Editing an antibody Fv against a BON domain-containing protein

Target, a BON domain-containing protein from Mycobacteriaceae (possibly one domain of it): MSTAQQAYDVLDRLDASGDRCTVAYQLADGTTRSIEGTMSTTEARVAVAVAADLGATRITIGRFDS

Starting Fv: VH: EVKLVESGPELKKPGETVKISCKASGFTDTYYLTNWVKQAPGKGLKWMGWINVNTGETTYADDFKGRFAFSLETSASTAYLQINNLKNEDTATYFCARITVKYTGLVYWGQGTTLTVSS VL: DIVMTQAPATLSVTPGDRVSLSCRASQSLDFPPYWYQQKSHESPRLLLKYGSILMSGIPSRFSGSGSGSDFTLTINSVEPEDVGMYYCQNIGGGSFTFGGGTKLEIK

This is the structural model for those sequences.
């Protein structure tokens, strides 16, 4: 299962709750990037797609009650 | 074949209501946003907002918070744009466009629906 | 909503010219924008995703660059078929606003 698919699976579970989330990802050289602020699961899917296209080796979805 | 087919041209008078449809076929991805985009004659593209076809969640651009409503008929794979209390400035071509959010930024466009509002 | 500002409004060029189209966002973007081409009476066509990634079937004379709030679409050697409108679009933050567009025309 790809890094992106794992993140999408998390987002699929969050869709029903309406919770906001955060997105962070790690590049092949070990550096990490965090998208500023919380976002909807819809916004997070866009971020995951971009991170995957950039070759991220790890994508992390954080959960927050909203 | 993946495609979006919009309803035909509309001729309306000010004060009336229009409902434009966008029927999707051939889509197999698990998640989509249907965007609505206005283009007045000779003008640029204006993003109106989107509807999440899986959840029904909507977002409207600031200029389109009011007379405009997005909806779904999931059983018919169809999204709708409704415009109430039509005004002459609503004269435009209205596009639907789907963004798939699984792995890629692929975008699919409908052919556009021309709306003319005149007294 | 994020405002996307494109310049110039119109570019009149000769085939073979190298041209650059500007797109500036009202705030720094988390992700570079999409770039579209729209020919008369057609639906828009996606040229570049995420500022610089060329879509399948798009000629290599199209390229993109920029970061933060300042982005550029470059056509290395304009061909007559490139006549049309060019739009940038924000794809982050849930607000997918377009720039006002740049018209490319041939002298």
């Amino acid at each position: 299962m790809s890094t992106a698919q794992q993140a999408y699976d998390v987002l699929d579970r969050l869709d029903a709750s309406g919770d906001r989330c955060t997105v962070a990802y790690q590049l092949a050289d070990g550096t990490t990037r965090s998208i500023e602020g919380t976002m909807s699961t819809t916004e997070a899917r866009v971020a995951v797609a971009v991170a995957a296209d950039l070759g991220a080796t790890r994508i992390t979805i954080g959960r927050f009650d909203s | 074949e993946v495609k979006l087919v919009e309803s035909g041209p509309e001729l309306k008078k000010p004060g009336e209501t229009v409902k434009i449809s966008c029927k999707a076929s051939g889509f197999t991805d698990t998640y989509y946003l249907t965007n609505w985009v206005k283009q007045a004659p000779g003008k640029g593209l204006k993003w109106m907002g989107w509807i999440n076809v899986n959840t029904g969640e909507t977002t409207y651009a600031d200029d389109f918070k009011g007379r405009f409503a997005f909806s779904l008929e999931t059983s018919a794979s169809t999204a709708y744009l409704q415009i109430n209390n039509l005004k002459n400035e609503d004269t435009a071509t209205y596009f639907c466009a789907r963004i798939t959010v699984k792995y890629t930024g692929l975008v699919y466009w409908g052919q556009g629906t021309t709306l003319t509002v005149s007294s | 909503d994020i405002v996307m500002t494109q310049a110039p409004a119109t570019l009149s060029v000769t085939p073979g010219d190298r041209v650059s189209l500007s797109c500036r966002a009202s705030q720094s973007l988390d992700f570079p924008p999409y770039w579209y081409q729209q020919k008369s009476h057609e639906s828009p066509r996606l040229l570049l995703k995420y500022g610089s990634i060329l879509m399948s079937g798009i000629p290599s004379r199209f390229s993109g660059s920029g970061s933060g709030s300042d982005f550029t679409l470059t056509i290395n050697s304009v061909e007559p078929e490139d006549v049309g409108m060019y739009y940038c679009q924000n794809i982050g933050g849930g607000s997918f606003t377009f720039g006002g567009g740049t018209k490319l025309e041939i002298k």

The site is mostly helical, spanning Ala4 to Asp15 and Thr42 to Leu54, with nearby strand and loop residues such as Arg33, Ile35 and Ser40. Binder residues are marked VH or VL, and unmarked residues are the target's. Numbering is sequential along each chain. All structures and binding effects here are predicted, not measured. Each trial edits the parent sequence, meaning the best design so far.

Trial 1. Problem: VL Phe31 (CDR-L1) lies against Ile35, Ala47 and Val50, VL Tyr50 (CDR-L2) covers Val50 and hydrogen-bonds to Asp53, and VL Phe96 (CDR-L3) grazes Val46. What follows from VL Phe31→Met + VL Tyr50→His + VL Phe96→Leu? Solution: The set is computed to be unfavorable and is dropped. The complex cannot be modelled reliably, so lost aromatic packing is only a possible cause.

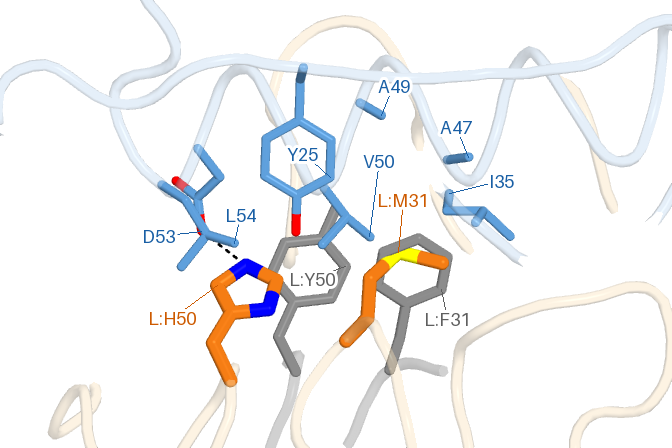
VL Phe31→Met and VL Tyr50→His near Ile35, Val50 and Asp53, with old side chains gray, new ones orange and target residues blue. Throughout, dashed lines are the polar contacts of just the one model drawn; a bond that most other predictions lack is treated as absent in the text.

Trial 2. Problem: VH Asn52 (CDR-H2) hydrogen-bonds to Thr42, VH Gly105 (CDR-H3) has no lasting contact, and VL Gly94 skims Glu43. How does VH Asn52→Asp + VH Gly105→Leu + VL Gly94→Ser fare? Solution: It is computed to be favorable and becomes the parent sequence. VH Asp52 keeps the bond and nestles against Thr42, VH Leu105 reaches Val50, and VL Ser94 stays marginal. Covering a nonpolar helix face may help, though no edit is isolated.

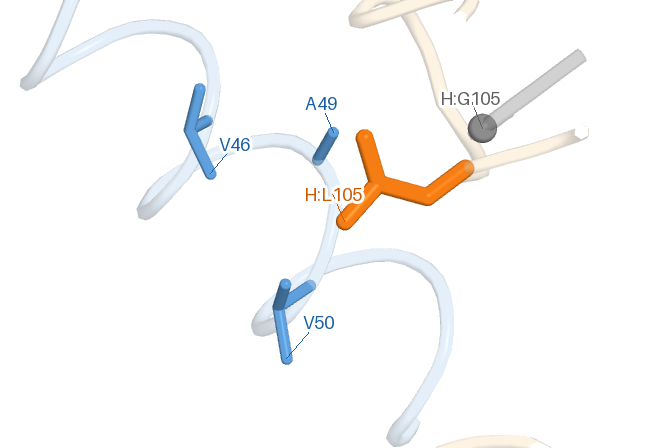
VH Gly105→Leu beside Val46, Ala49 and Val50.

Trial 3. Problem: In CDR-H3, VH Lys102 rests on Tyr8, while VH Thr104 touches and hydrogen-bonds to Asp53. What does VH Lys102→Tyr + VH Thr104→Arg do? Solution: The pair is computed to be favorable and is carried forward. VH Tyr102 stays on Tyr8 and bonds to Gln5, and VH Tyr103 gains a bond to the Gln5 backbone. VH Arg104 meets Asp53 without a salt bridge. Tyrosine plausibly suits this spot by offering both a ring and a hydroxyl.

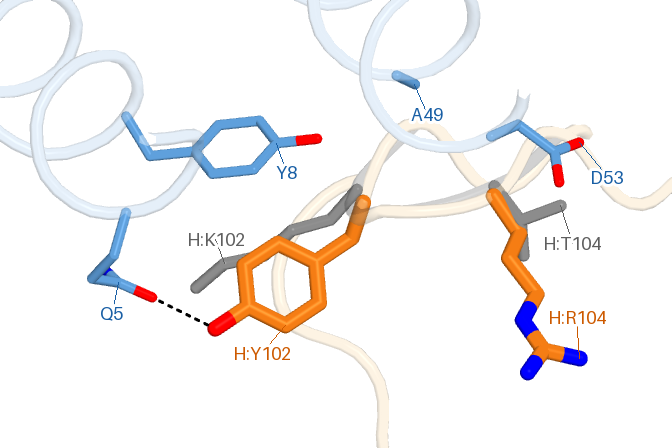
VH Lys102→Tyr and VH Thr104→Arg with Gln5, Tyr8 and Asp53.

Trial 4. Problem: VH Val101 contacts Arg45 and Val46, and VH Tyr102 contacts Gln5 and Tyr8. VH Tyr103 engages Ala4 and Gln5, and its backbone bonds to Tyr8 and Asp53. Does VH Val101→Ile + VH Tyr102→Arg + VH Tyr103→Pro help? Solution: No, the combination is computed to be unfavorable. VH Ile101 preserves its contacts, and VH Arg102 pairs with Asp12 but sits near the like-charged Arg45. VH Pro103, lacking an amide hydrogen, loses the backbone bonds, a likely cost.

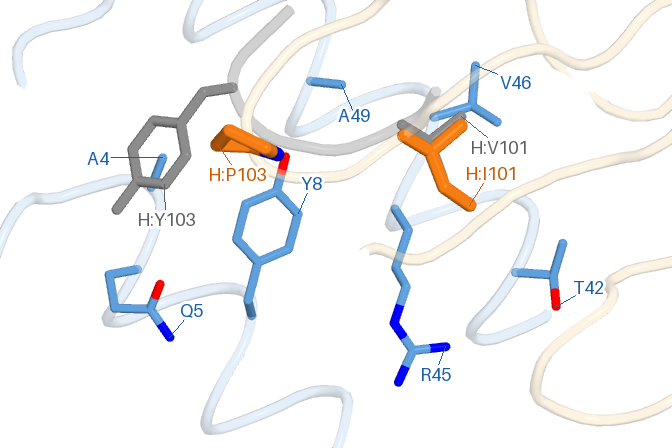
VH Val101→Ile and VH Tyr103→Pro among Ala4, Tyr8, Arg45 and Val46.

Trial 5. Problem: VH Tyr102 and VH Tyr103 both engage Gln5 and Tyr8, while VL Gly93 brushes Glu43. What comes of VH Tyr102→Glu + VH Tyr103→Glu + VL Gly93→Phe? Solution: The result is computed to be strongly unfavorable. VH Glu102 forms a salt bridge with Arg45 and VL Phe93 reaches Ile35 and Glu43, but VH Glu103 disengages and VH Tyr31 leaves Tyr8 and Asp12. New charge pairing apparently cannot replace the hold on this helix.

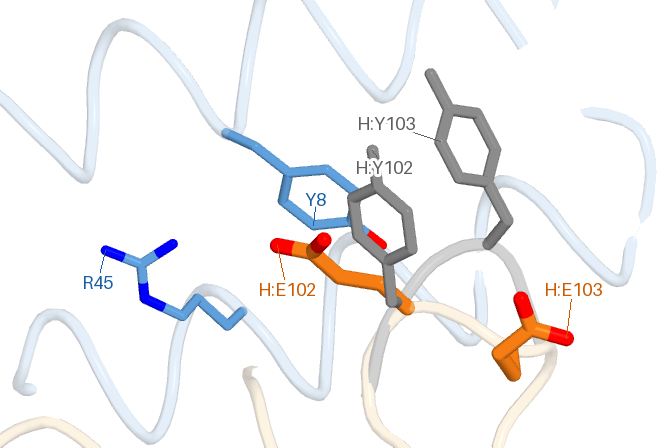
VH Tyr102→Glu and VH Tyr103→Glu near Tyr8 and Arg45, with the old binder laid onto the new pose.

Trial 6. Problem: VH Tyr31 (CDR-H1) touches Tyr8 and Arg45 and bonds to Asp12, VH Thr55 grazes Asp15, Thr42 and Arg45, and VH Tyr102 spans Gln5 and Tyr8. How does VH Tyr31→Phe + VH Thr55→Asn + VH Tyr102→Asn compare? Solution: It is computed to be unfavorable. VH Asn55 bonds to Thr42, but VH Phe31 retains only Arg45, VH Asn102 hardly reaches Tyr8, and VH Val101 loses its backbone bond there. The missing hydroxyl and ring may both matter.

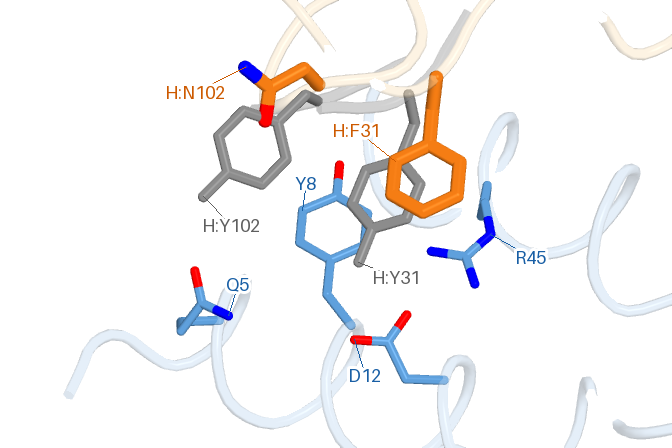
VH Tyr31→Phe and VH Tyr102→Asn with Gln5, Tyr8, Asp12 and Arg45.

Trial 7. Problem: VH Leu33 skims Thr42 and Val46, VH Leu105 sits on Val50, and VL Ile91 skims Val46. What is the effect of VH Leu33→Ile + VH Leu105→Ile + VL Ile91→Val? Solution: The swaps are computed to be neutral, so the parent sequence stays. VH Ile33 meets Thr42, VH Ile105 covers Ala49 and Val50, and VL Val91 remains peripheral. Similar aliphatic side chains seem interchangeable here.

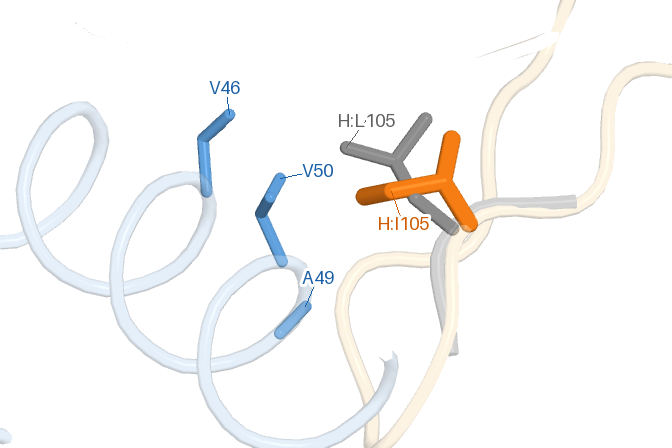
VH Leu105→Ile beside Val46, Ala49 and Val50.

Trial 8. Problem: VH Val101 contacts Arg45 and Val46 with a backbone bond to Tyr8, VL Asp30 lies against Ile35, and VL Gly93 brushes Glu43. What does VH Val101→Ile + VL Asp30→Leu + VL Gly93→Leu bring? Solution: Together they are computed to be favorable, and all are kept. VH Ile101 holds the same contacts, VL Leu30 stays on Ile35 and adds a backbone bond to Arg33, and VL Leu93 covers Met39, Glu43 and Ala47. VL Phe31 gives up Tyr25, Ile35 and Ala47, while the VH Leu105 backbone bonds to Asp53. A better nonpolar match is a plausible, shared explanation.

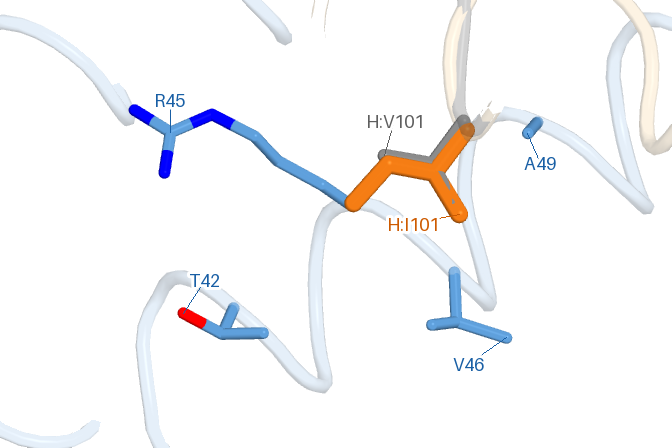
VH Val101→Ile with Thr42, Arg45, Val46 and Ala49.

Trial 9. Problem: VH Ile99, VH Thr100 and VL Ser52 have no lasting target contact. Does VH Ile99→Tyr + VH Thr100→Ser + VL Ser52→Thr matter? Solution: Yes, it is computed to be unfavorable. The new residues also stay off the target, yet VH Tyr102 and VH Tyr103 lose bonds to Gln5 and Ser2, respectively. An indirect shift of CDR-H3 is possible.

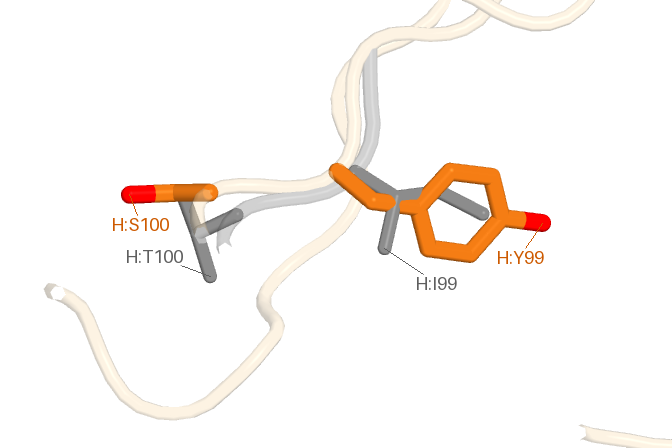
VH Ile99→Tyr and VH Thr100→Ser, with no target residue close enough to draw.

Trial 10. Problem: VH Thr55 grazes Asp15, VH Ile101 contacts Arg45 and Val46, and the backbones of VH Ile101 and VH Tyr103 bond to Tyr8. How does VH Thr55→His + VH Ile101→Ser + VH Tyr103→Thr turn out? Solution: The trio is computed to be unfavorable. VH His55 bonds to Asp15, but VH Ser101 touches only Ala49 and VH Thr103 merely skims Ala52 and Asp53. Losing the loop's backbone anchors probably outweighs the new bond.

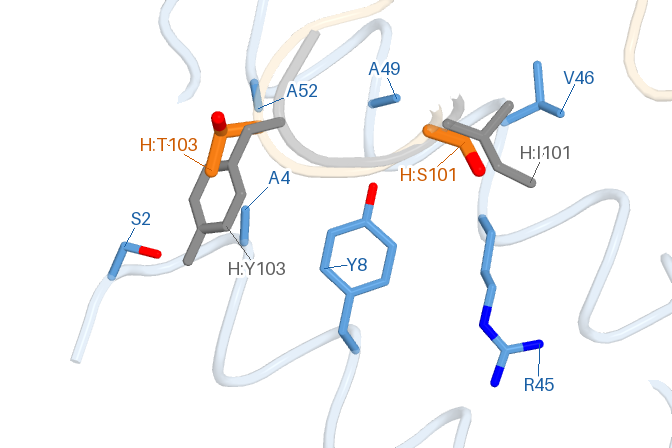
VH Ile101→Ser and VH Tyr103→Thr among Tyr8, Arg45, Ala49 and Ala52.

Trial 11. Problem: VH Ile101 bonds through its backbone to Tyr8, VH Tyr102 bonds to Gln5, and VL Phe96 now rests on Val46. What follows from VH Ile101→Leu + VH Tyr102→Arg + VL Phe96→Pro? Solution: The change is computed to be strongly unfavorable. VH Arg102 forms salt bridges with Asp9 and Asp12, but VH Leu101 loses the Tyr8 bond and VL Pro96 leaves Val46. Disturbed packing and loop geometry could both contribute.

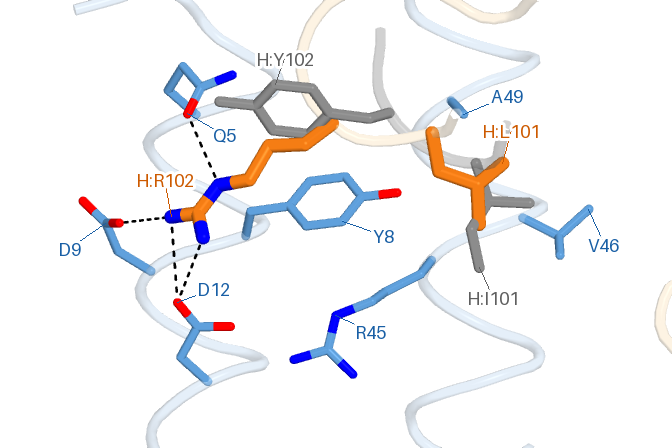
VH Ile101→Leu and VH Tyr102→Arg near Tyr8, Asp9, Asp12 and Val46.

Trial 12. Problem: VH Asp29 and VH Thr34 in CDR-H1 do not engage the target. What does VH Asp29→Leu + VH Thr34→Met change? Solution: Little, as the pair is computed to be neutral and is not kept. VH Tyr31 slips off Tyr8, but neither new residue reaches the target, which likely explains the indifference.

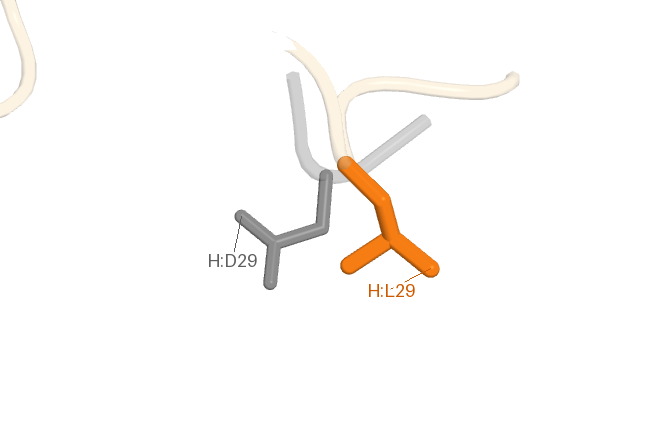
VH Asp29→Leu, with no target residue near enough to show.

Trial 13. Problem: In CDR-L2, VL Ser52 makes no lasting contact and VL Ile53 grazes Leu54. How does VL Ser52→Thr + VL Ile53→Thr fare? Solution: It is computed to be neutral, leaving the parent sequence in place. Neither threonine engages the target, so the glancing Leu54 contact seems dispensable.

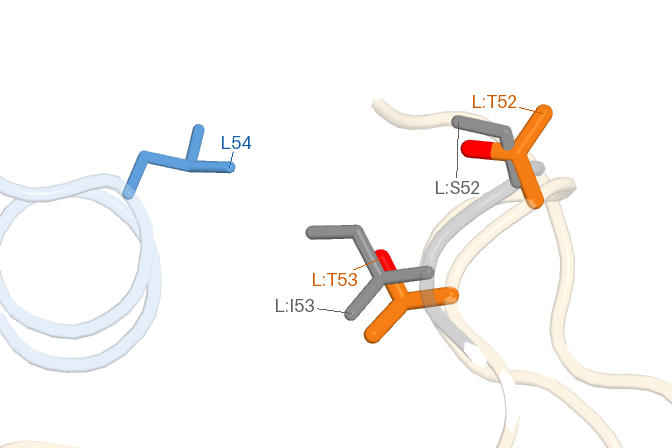
VL Ser52→Thr and VL Ile53→Thr near Leu54.

Trial 14. Problem: VH Thr100 is off the target, VH Tyr103 engages Ser2, Ala4, Gln5, Tyr8 and Asp53, and the VH Leu105 backbone bonds to Asp53. What comes of VH Thr100→Ser + VH Tyr103→Gly + VH Leu105→Met? Solution: Despite the lost ring, the set is computed to be neutral and is not adopted. VH Gly103 keeps the backbone bonds to Tyr8 and Asp53 that proline, glutamate and threonine lost, suggesting they matter more than the side chain. VH Met105, covering Ala49 and Val50, may also compensate.

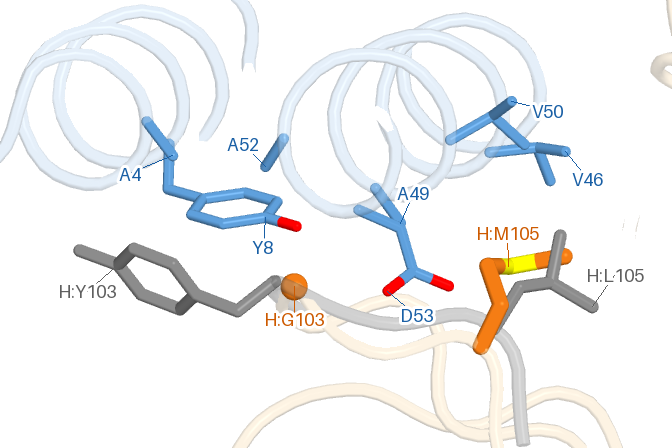
VH Tyr103→Gly and VH Leu105→Met with Tyr8, Ala49, Val50 and Asp53.

Trial 15. Problem: Asp53 takes a backbone bond from VH Leu105 and a salt bridge from framework residue VL Lys49. What is the effect of VH Leu105→Ala + VL Lys49→Asn? Solution: The pair is computed to be unfavorable. VH Ala105 keeps its bond, but VL Asn49 disengages and VH Tyr103 loses its bonds to Ser2 and Gln5. The missing salt bridge is a likely cause, though reduced bulk may contribute.

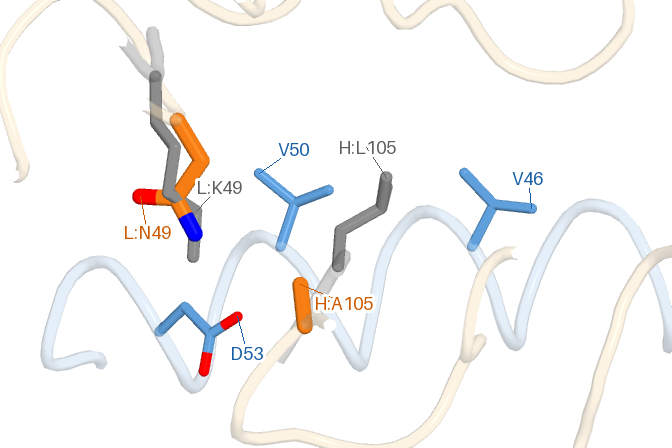
VH Leu105→Ala and VL Lys49→Asn beside Val50 and Asp53.

Trial 16. Problem: VH Arg104 touches Asp53, VL Phe31 touches Val50, and VL Leu93 covers Met39, Glu43 and Ala47. How does VH Arg104→Tyr + VL Phe31→Leu + VL Leu93→Pro compare? Solution: It is computed to be neutral, and the parent sequence stands. VH Tyr104 and VL Leu31 preserve their contacts, while VL Pro93 retains only Glu43. Positive charge at VH 104 thus seems optional, but the contacts do not explain why the other losses cost so little.

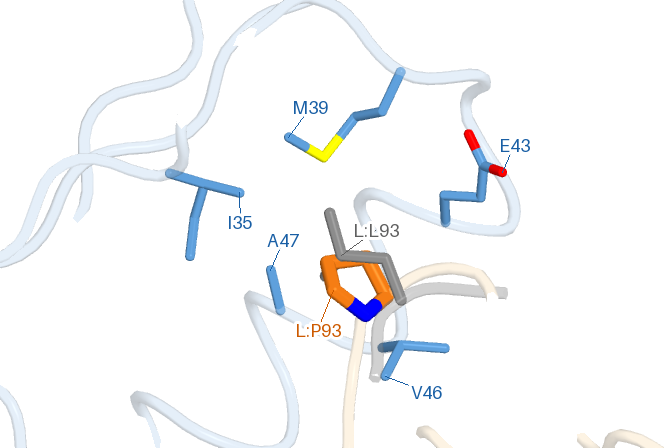
VL Leu93→Pro among Met39, Glu43 and Ala47.

Trial 17. Problem: VH Tyr102 engages Gln5 and Tyr8, while VH Arg104 and VH Leu105 meet Asp53. What does VH Tyr102→Arg + VH Arg104→Thr + VH Leu105→Gly do? Solution: These edits are computed to be unfavorable. VH Arg102 bonds to Tyr8 and pairs with Asp12, VH Thr104 only skims Asp53, and VH Gly105 keeps its backbone bond. VH Ile101 and VH Tyr31 both lose Tyr8, hinting that the loop seats less well.

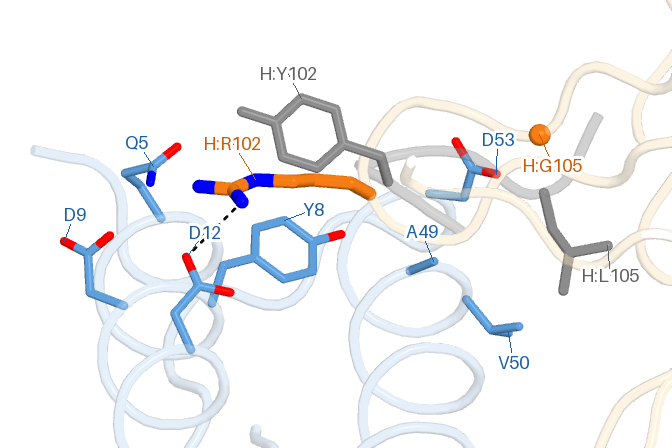
VH Tyr102→Arg and VH Leu105→Gly near Tyr8, Asp12, Val50 and Asp53.

Trial 18. Problem: VH Asp29, VH Tyr32 and VL Gly51 make no lasting contact. What follows from VH Asp29→Leu + VH Tyr32→Ser + VL Gly51→Ala? Solution: The set is computed to be neutral and is left out, probably mattering little because all three positions remain off the target.

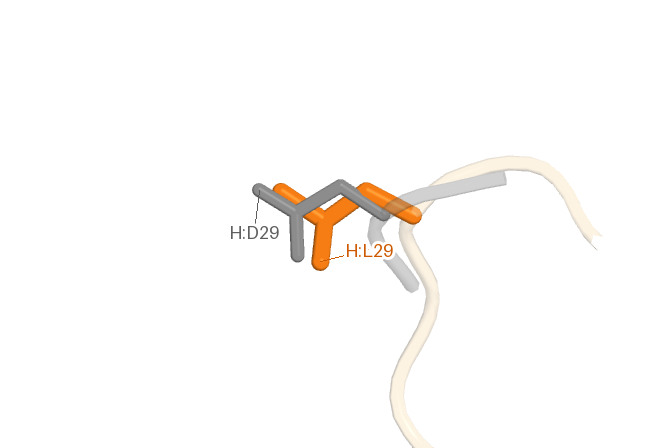
VH Asp29→Leu, with no target residue within drawing range.

The best design is that of trial 8, which also carries the edits of trials 2 and 3. Its interface is confidently modelled, and it is computed to be far more favorable than the start.

Final Fv: VH: EVKLVESGPELKKPGETVKISCKASGFTDTYYLTNWVKQAPGKGLKWMGWIDVNTGETTYADDFKGRFAFSLETSASTAYLQINNLKNEDTATYFCARITIYYRLLVYWGQGTTLTVSS VL: DIVMTQAPATLSVTPGDRVSLSCRASQSLLFPPYWYQQKSHESPRLLLKYGSILMSGIPSRFSGSGSGSDFTLTINSVEPEDVGMYYCQNIGLSSFTFGGGTKLEIK

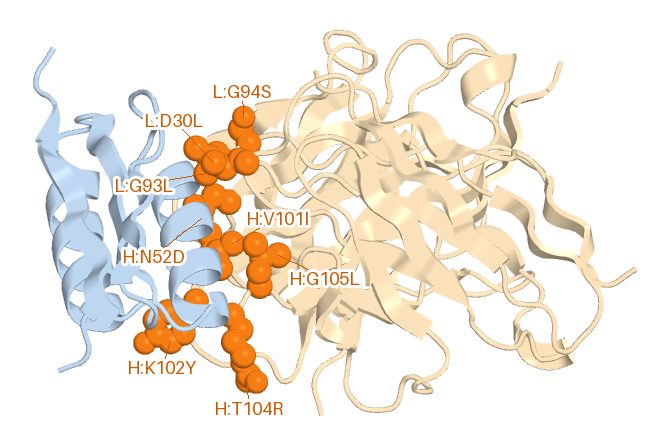
The final complex, with the target pale blue, the binder pale orange and side chains that differ from the start as orange spheres.

The predictions favor a CDR-H3 whose backbone bonds to Tyr8 and Asp53. That goes with valine or isoleucine at VH 101, tyrosine at VH 102, and tyrosine at VH 103, where glycine is tolerated in one combination. They also favor nonpolar side chains around Ile35, Val46 and Val50: leucine at VL 30 and VL 93, phenylalanine at VL 96, and leucine, isoleucine or methionine at VH 105. The favored polar partners are VH Tyr31 for Asp12, VH Asp52 and VH Glu57 for Thr42, and VL Lys49 and VL Tyr50 for Asp53.

They disfavor designs with charged residues at VH 102, even when salt bridges form, and those with proline, glutamate or threonine at VH 103, serine or leucine at VH 101, or tyrosine at VH 99. Because every trial combines edits, these preferences for single positions remain inferences.